A nanobody against a type-4 uracil-DNA glycosylase

The target, a type-4 uracil-DNA glycosylase from Chloroflexota: MFELQNIRTQIEKCTLCQIHSSKNKTVPGEGNLTPEIMIIGEAPGKNEDLQGKPFVGAAGKILDQLLSSIKLSRDQVFITNMIKCRPPNNRDPLDQEIDNCANFLNEQIHFLKPKMIVTLGRYSFSKFLPDRLISHDRGKLFKWKNVFIYPVYHPAAALRNSSIKIKLEEDFLGIIKSLKKIKSNPNTKQKNKYKENEQLSSL

The starting nanobody: QVQLVESGGGLVQAGDSLRLSCAASGRTSSLQAMGWFRQAPGKERERVASIYLKGDRTDYADSVKGRFTISRDNAKRTLYLQMNTLKPEDTAVYYCAALKSLNTVYWGQGTQVTVSS

Modelled complex:
């Protein structure tokens, strides 16, 4: 738990990739430090870069509405991105930039110990399950190592597409049900020989 | 918004036991974790033990595992550190810390623990 403070300090001092020279503030993440649910987006945008906080722009407003629809607030989940710094002009992060930041995310998952990770968008989903398609697999529960992955579309995609917003609302209603399912079978899945998805997620 | 006051430090001999207390006051309901840190002269401050306030996890530094026990009395808003089998290398200023968020940590003023051989 206090190790998460050390990771935050390392993120703030990080110079591993070219993005560090163009960012304003790092965006380590925020929320519940003992979460059942961890939410992972892709990268900080302009507002996030200026404030040092995840999902505080227009997509963040949609995320807040979605959480509220299932009776959750930001302080009940942990919210972060795959990368902690805003790429110049909000371009997609390069593969090397994702790889350079990946250790911070892996350490955050290790110390937070969430039961479920909700991935927001294709890039975050691909970190865990690279051979799957978000359009097919959204709203379904998958095991990755000792944690479950629940992919949904990125809230930014709902800003200009009401069909995606409807699908996001539907998928968010499934989060609580999926969490209950995880909690009802924790020891059976740990005692079984089912860490096979751990190898699949490394692809 | 949160004040932490440590007590229970002192001078003891190697092998002795000591119990530290940390009284928390103010807006403590938003705290997510508490812990004990220590700083020996010329060294960096290090985590000794920590406790999650919204779960049942405790964590210990390897150097104190099996000897130290962290606990909390919710009614008294007090954090404890029971230190058994003290060694000279445990000599340090011990700090209580409270974690509200990644950006907000509260610190006490510290209490001296000195372990003579």
């Amino acid at each position: 738990m206090f190790e998460l403070q050390n990771i935050r300090t390392q993120i703030e001092k990080c110079t591993l990739c070219q993005i560090h020279s163009s960012k304003n503030k790092t965006v380590p993440g925020e929320g519940n430090l003992t979460p059942e649910i961890m939410i992972i987006g892709e990268a900080p945008g302009k507002n996030e870069d200026l404030q040092g906080k995840p999902f505080v722009g227009a997509a963040g407003k949609i995320l807040d509405q979605l959480l509220s629809s299932i009776k959750l607030s930001r302080d009940q989940v942990f919210i972060t991105n795959m990368i902690k710094c805003r790429p110049p002009n909000n371009r997609d992060p390069l593969d090397q930039e994702i790889d350079n930041c990946a250790n911070f995310l892996n350490e955050q998952i290790h110390f937070l110990k969430p039961k479920m990770i909700v991935t927001l968008g294709r890039y975050s989903f691909s970190k865990f399950l690279p051979d799957r398609l978000i359009s097919h697999d959204r709203g379904k529960l998958f095991k990755w190592k000792n944690v479950f992955i629940y992919p949904v579309y990125h809230p930014a995609a709902a800003l200009r597409n009401s069909s995606i917003k409807i699908k996001l609302e539907e998928d968010f209603l499934g989060i609580i049900k999926s969490l209950k399912k995880i909690k009802s079978n924790p020891n059976t899945k740990q005692k079984n020989k089912y860490k096979e998805n751990e190898q699949l997620s490394s692809l | 918004q949160v004040q932490l006051v440590e007590s229970g430090g002192g001078l003891v001999q190697a092998g002795d036991s000591l119990r530290l207390s940390c009284a928390a006051s103010g807006r403590t309901s938003s705290l997510q974790a508490m812990g004990w840190f220590r700083q020996a002269p010329g060294k960096e401050r290090e985590r000794v033990a920590s406790i999650y306030l919204k779960g049942d996890r405790t964590d210990y530094a390897d150097s104190v595992k099996g000897r130290f026990t962290i606990s909390r009395d919710n009614a008294k808003r007090t954090l404890y550190l029971q230190m058994n089998t003290l060694k000279p290398e445990d000599t340090a200023v011990y700090y209580c810390a409270a974690l509200k968020s990644l950006n907000t940590v509260y610190w006490g003023q510290g209490t001296q623990v000195t372990v003579s051989s």

The site combined the target's N-terminal residues, including M1, F2, E3, Q5 and R8, with a loop around L33 and nearby D75, F78 and F111 to K113. Numbering runs sequentially along each chain rather than following an antibody scheme, and every swap was in the nanobody. All structures and binding effects described here were computed, and none was measured.

1. R57Y and L102P were applied to the starting nanobody, the initial working design. R57 in CDR2 lay against the target's like-charged K113. L102 in CDR3 nestled among target L4, R8, L33 and F78, and its backbone hydrogen-bonded to Q5. Predicted binding was greatly reduced. The variant could not be placed reliably. Proline lacks a backbone NH and restricts loop shape, making it a suspect, though either swap could have been responsible.

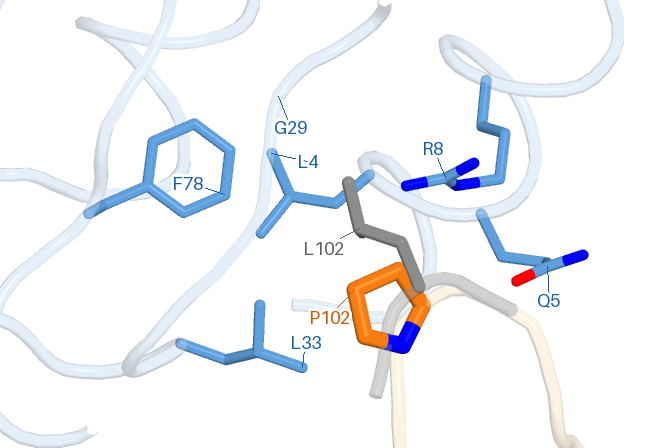
L102P is shown near target L4, Q5, R8, L33 and F78, with the old side chain gray, the new one orange and target residues blue. Only one of the repeated predictions is pictured each time, with dashes for its possible hydrogen bonds; the description keeps to bonds found in a majority of the models.

2. This trial paired Q32V with I51L. Q32 in CDR1 touched target L33 and hydrogen-bonded to the backbone of G31 and L33, while I51 in CDR2 had no lasting contact. Computed binding went down, and the binding position became uncertain. Valine's side chain cannot form hydrogen bonds, which may explain the loss.

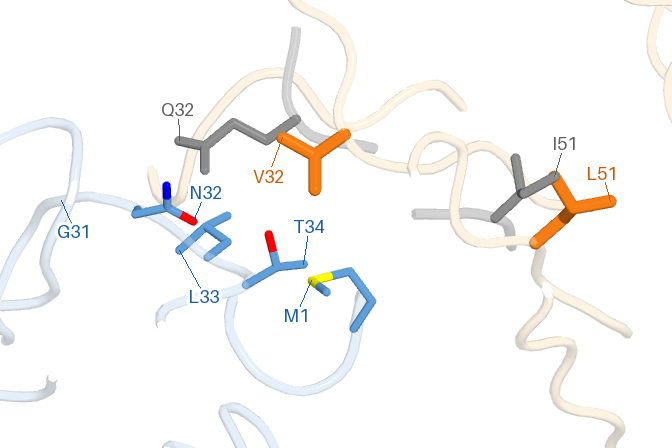
Q32V and I51L are shown with target M1 and G31 to T34.

3. G55L, at a CDR2 position with no regular target contact, accompanied L102P, which replaced the leucine beside target L33 and F78. The variant scored far below the working design. No dependable complex emerged. Proline was again a candidate cause, but losing a flexible glycine could also have strained CDR2.

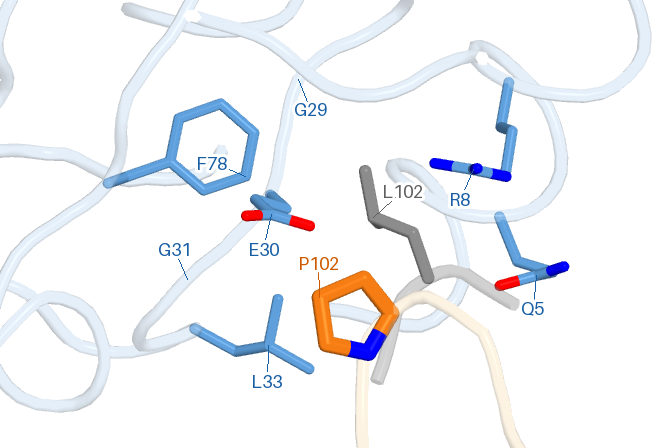
L102P is shown with target Q5, R8, L33 and F78.

4. I51T changed a residue without steady contacts, and L99G removed a CDR3 side chain that rested on target M1, F2 and L33. Predicted affinity was lower, with no convincing placement on the target. Glycine probably left a gap among those three hydrophobic residues, although I51T was not tested separately.

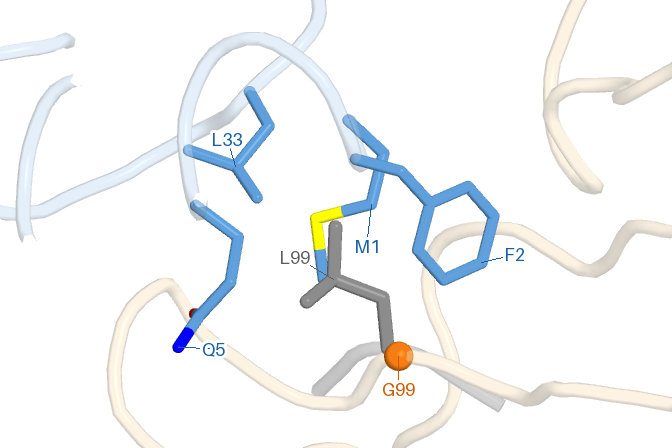
L99G is shown with target M1, F2, Q5 and L33.

5. G35S in CDR1 and S101L in CDR3 enlarged two residues that only grazed the target, the first at F2 and the second at Q5 and L33. The pair was predicted to diminish binding sharply. The model gave no trustworthy arrangement. Crowding was possible, but such faint original contacts explained little.

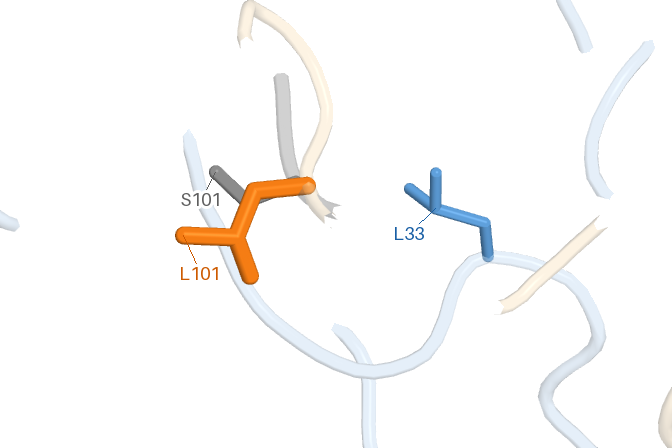
S101L is shown beside target L33.

6. Y52L and L99D came next. Y52 in CDR2 touched target M1 and T34 and hydrogen-bonded to the M1 backbone, while L99 covered M1, F2 and L33. Computed binding dropped steeply, and the complex was poorly defined. Burying aspartate's charge in an oily patch was a plausible cost, as was losing the tyrosine's contacts.

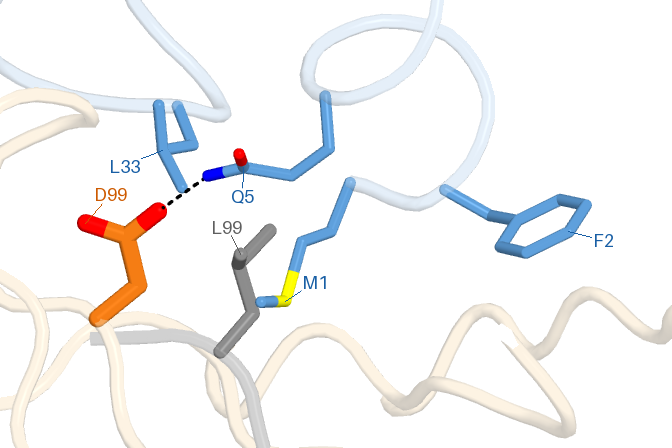
L99D is shown with target M1, F2, Q5 and L33.

7. L102P was combined with N103Y, changing both the leucine against target L33 and F78 and its CDR3 neighbor, which hydrogen-bonded to target R8. Predicted affinity was much lower. Without a reliable complex, the tyrosine's contribution could not be separated from the proline's. The starting nanobody remained the working design.

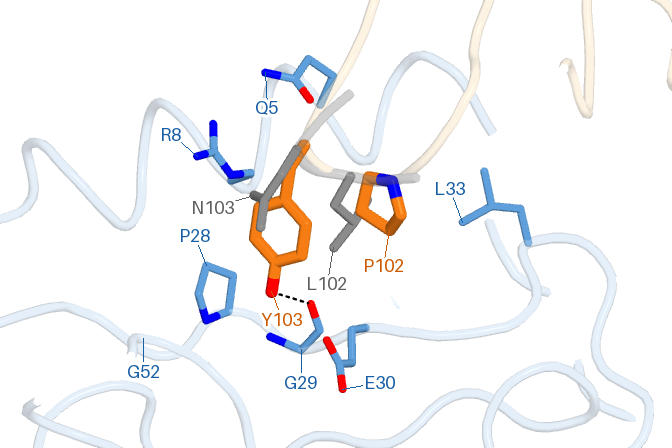
L102P and N103Y are shown with target Q5, R8, P28 and L33.

8. S101N and V105S both altered CDR3, where S101 brushed target Q5 and L33 and V105 leaned on Q5. Predicted binding was greatly improved, and this variant became the working design. The new residues made only light contact, but nanobody F37 gained contact with target M1 and L99 with Q5, while S50 drew back from F2. The loop may have settled better around polar Q5, though neither swap could be credited alone.

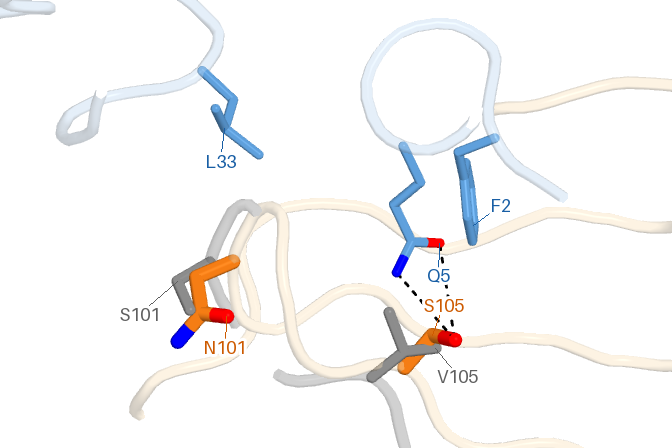
V105S and S101N are shown with target F2, Q5 and L33.

9. S50E replaced a CDR2 serine that now scarcely reached target F2. The variant scored below the working design. E50 touched M1 and F2 and hydrogen-bonded to their backbone, but it also brought negative charge close to target E3. Nanobody F37 lost M1, and R57 lost a hydrogen bond to the F111 backbone. Repulsion and these losses probably outweighed the added contacts.

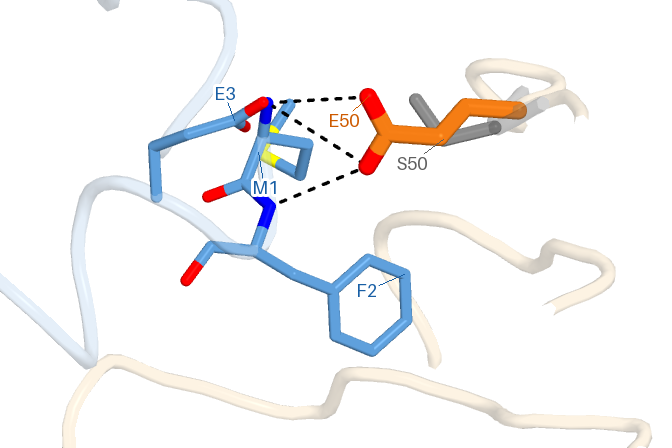
S50E is shown with target M1, F2 and E3.

10. N103Y was tried alone, replacing the asparagine that hydrogen-bonded to target R8. Computed binding went up, and the swap was carried forward. Y103 lay against R8, and nanobody S105 and W107 gained contact with target F2. An aromatic ring offers arginine a broad surface and possibly a cation–π interaction, which may have been worth more than the hydrogen bond. This result pointed to the proline as the problem in trial 7.

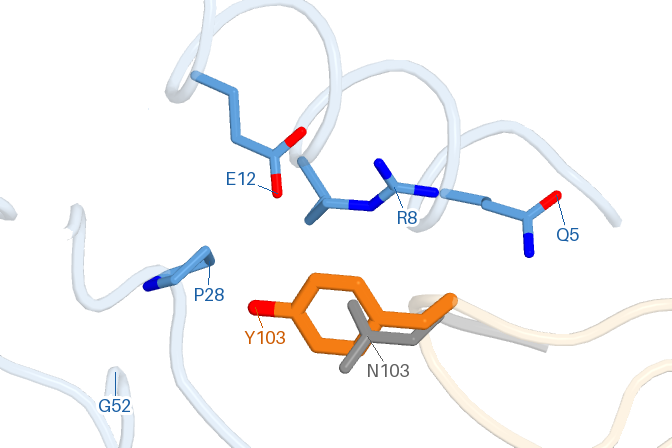
N103Y is shown with target Q5, R8, E12, P28 and G52.

11. S50E was tested on the updated working design, where S50 touched target M1. Predicted binding was reduced. E50 contacted M1 and F2 and hydrogen-bonded to the M1 backbone, again close to E3. Nanobody Y52 gained M1, but R57 lost its bond to F111, and S105 and W107 left F2. The repeat suggested that glutamate was poorly suited to this spot beside an acidic residue.

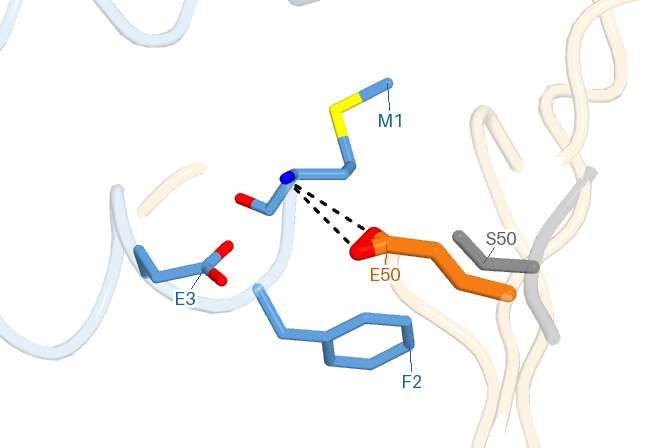
S50E is shown beside target M1, F2 and E3.

12. R57L and N101I made two polar positions hydrophobic. R57 hydrogen-bonded to the target's F111 backbone and touched K113, while N101 skimmed Q5 and L33. Predicted affinity was far lower, and no clear binding position was found. Leucine removed the like charge near K113 but also the hydrogen bond. Isoleucine may have been unwelcome too, since leucine at 101 had likewise been part of a losing pair.

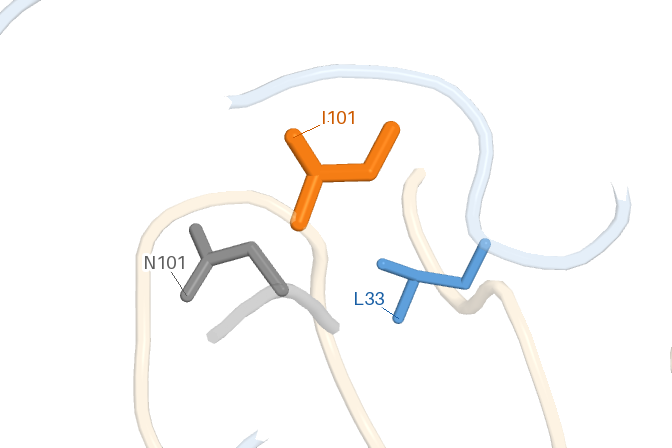
N101I is shown near target L33, with the variant overlaid on the earlier design's pose.

13. A33S changed a CDR1 residue touching target M1, and R57S shortened the side chain that reached F111 and K113. This variant scored far below the working design. S33 still touched M1, but S57 had no steady contact and the nanobody shifted. New interactions appeared, including a salt bridge from nanobody R47 to target E3, while Q32 lost its bond to G31 and S50 and S105 lost contacts. R57 may have been an anchor despite its charge, although it was never swapped alone.

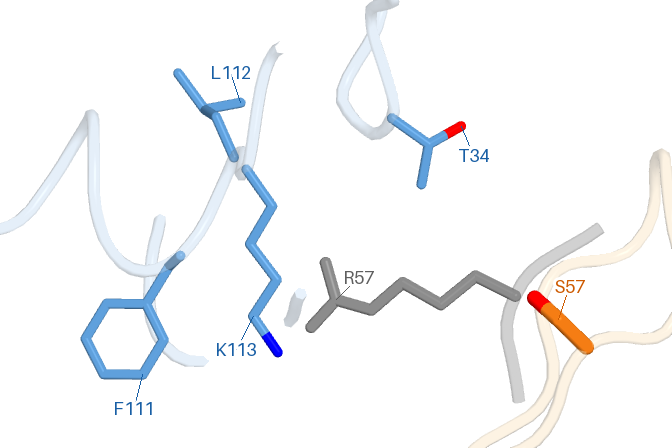
R57S is shown with target T34, F111, L112 and K113.

14. L102P was made by itself. The leucine contacted target L4, R8 and F78, and its backbone hydrogen-bonded to Q5 and R8. Computed binding fell sharply, leaving no credible complex. Proline alone was therefore enough for a large predicted loss, probably because it disturbed both the backbone bonding and the hydrophobic fit.

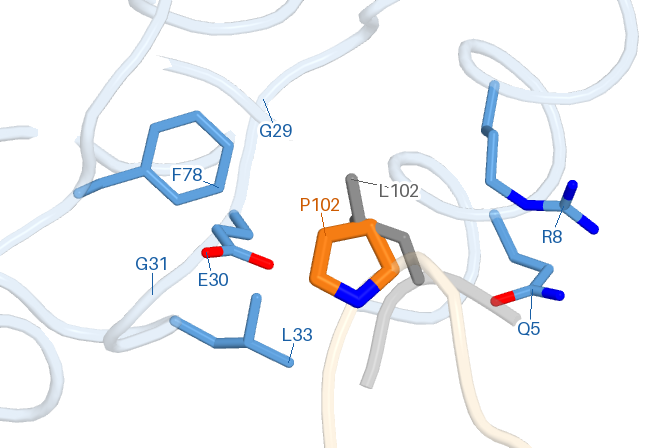
L102P is shown near target Q5, R8, G29 to G31, L33 and F78.

15. Y52G and K54R changed CDR2, where Y52 rested on target T34 and K54 lightly brushed N32 and T34. Together they were predicted to boost binding, and both joined the working design. G52 made little contact, while R54 hydrogen-bonded to the target's D75 backbone. Nanobody R47 paired with E3, R57 reached M1, and S50 moved from M1 to F2, though S105 and W107 lost F2. Removing the ring may have let CDR2 settle while arginine added an anchor, but their effects were not separated.

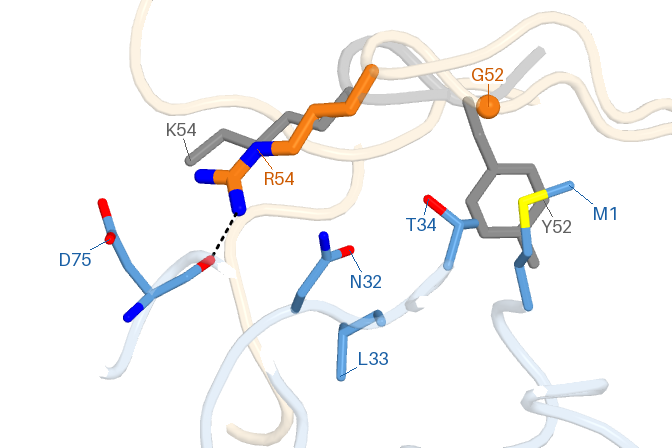
K54R and Y52G are shown with target M1, N32, L33, T34 and D75.

16. Q32N shortened the side chain bonded to the backbone of target G31 and L33, and L102P replaced the leucine among L4, R8, L33 and F78. Predicted binding was much reduced, and the placement was unreliable. Proline had done as much alone, so the result said little about asparagine.

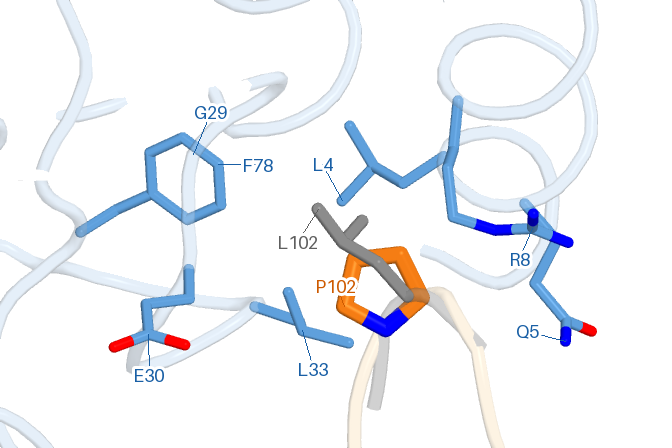
L102P is shown with target L4, Q5, R8, L33 and F78.

17. G35L in CDR1 and A98S in CDR3 enlarged two small residues at the fringe of target F2. Predicted affinity was far lower, and the model did not settle on a complex. Leucine may have crowded F2 or the nanobody's own core. Both trials that enlarged G35 fared badly, though each included a second swap.

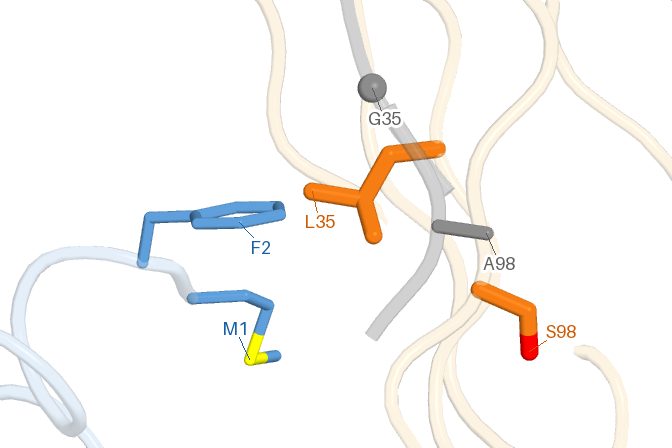
G35L and A98S are shown with target M1 and F2.

The best design came from trial 15 and carried Y52G, K54R, S101N, N103Y and V105S. It scored far above the start, with a confidently predicted interface.

Its sequence: QVQLVESGGGLVQAGDSLRLSCAASGRTSSLQAMGWFRQAPGKERERVASIGLRGDRTDYADSVKGRFTISRDNAKRTLYLQMNTLKPEDTAVYYCAALKNLYTSYWGQGTQVTVSS

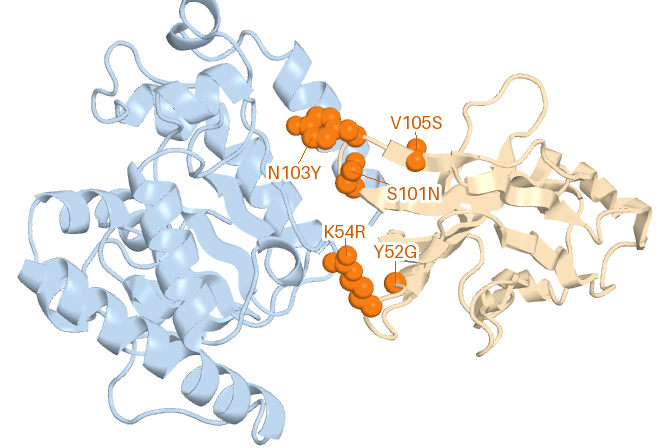
The final complex is shown with the target pale blue, the nanobody pale orange and side chains that differ from the start as orange spheres.

The predictions favored a hydrophobic center, with nanobody A33, F37, A97 and L99 covering target M1 and F2, and L102 fitting among L4, R8, L33 and F78. Beside it they favored an aromatic Y103 against R8, and polar N101 and S105, which in the final model hydrogen-bonded to Q5 through backbone and side chain respectively. Long polar side chains held the rim: Q32, R54 and R57 bonded to target backbone, and R47 paired with E3. Glycine at 52 was favored together with R54.

The predictions most clearly disfavored proline at 102 and glutamate at 50. Paired swaps suggested, less firmly, avoiding glycine or aspartate at 99, bulky hydrophobic residues at 101, anything larger than glycine at 35, and replacements for Q32 or R57.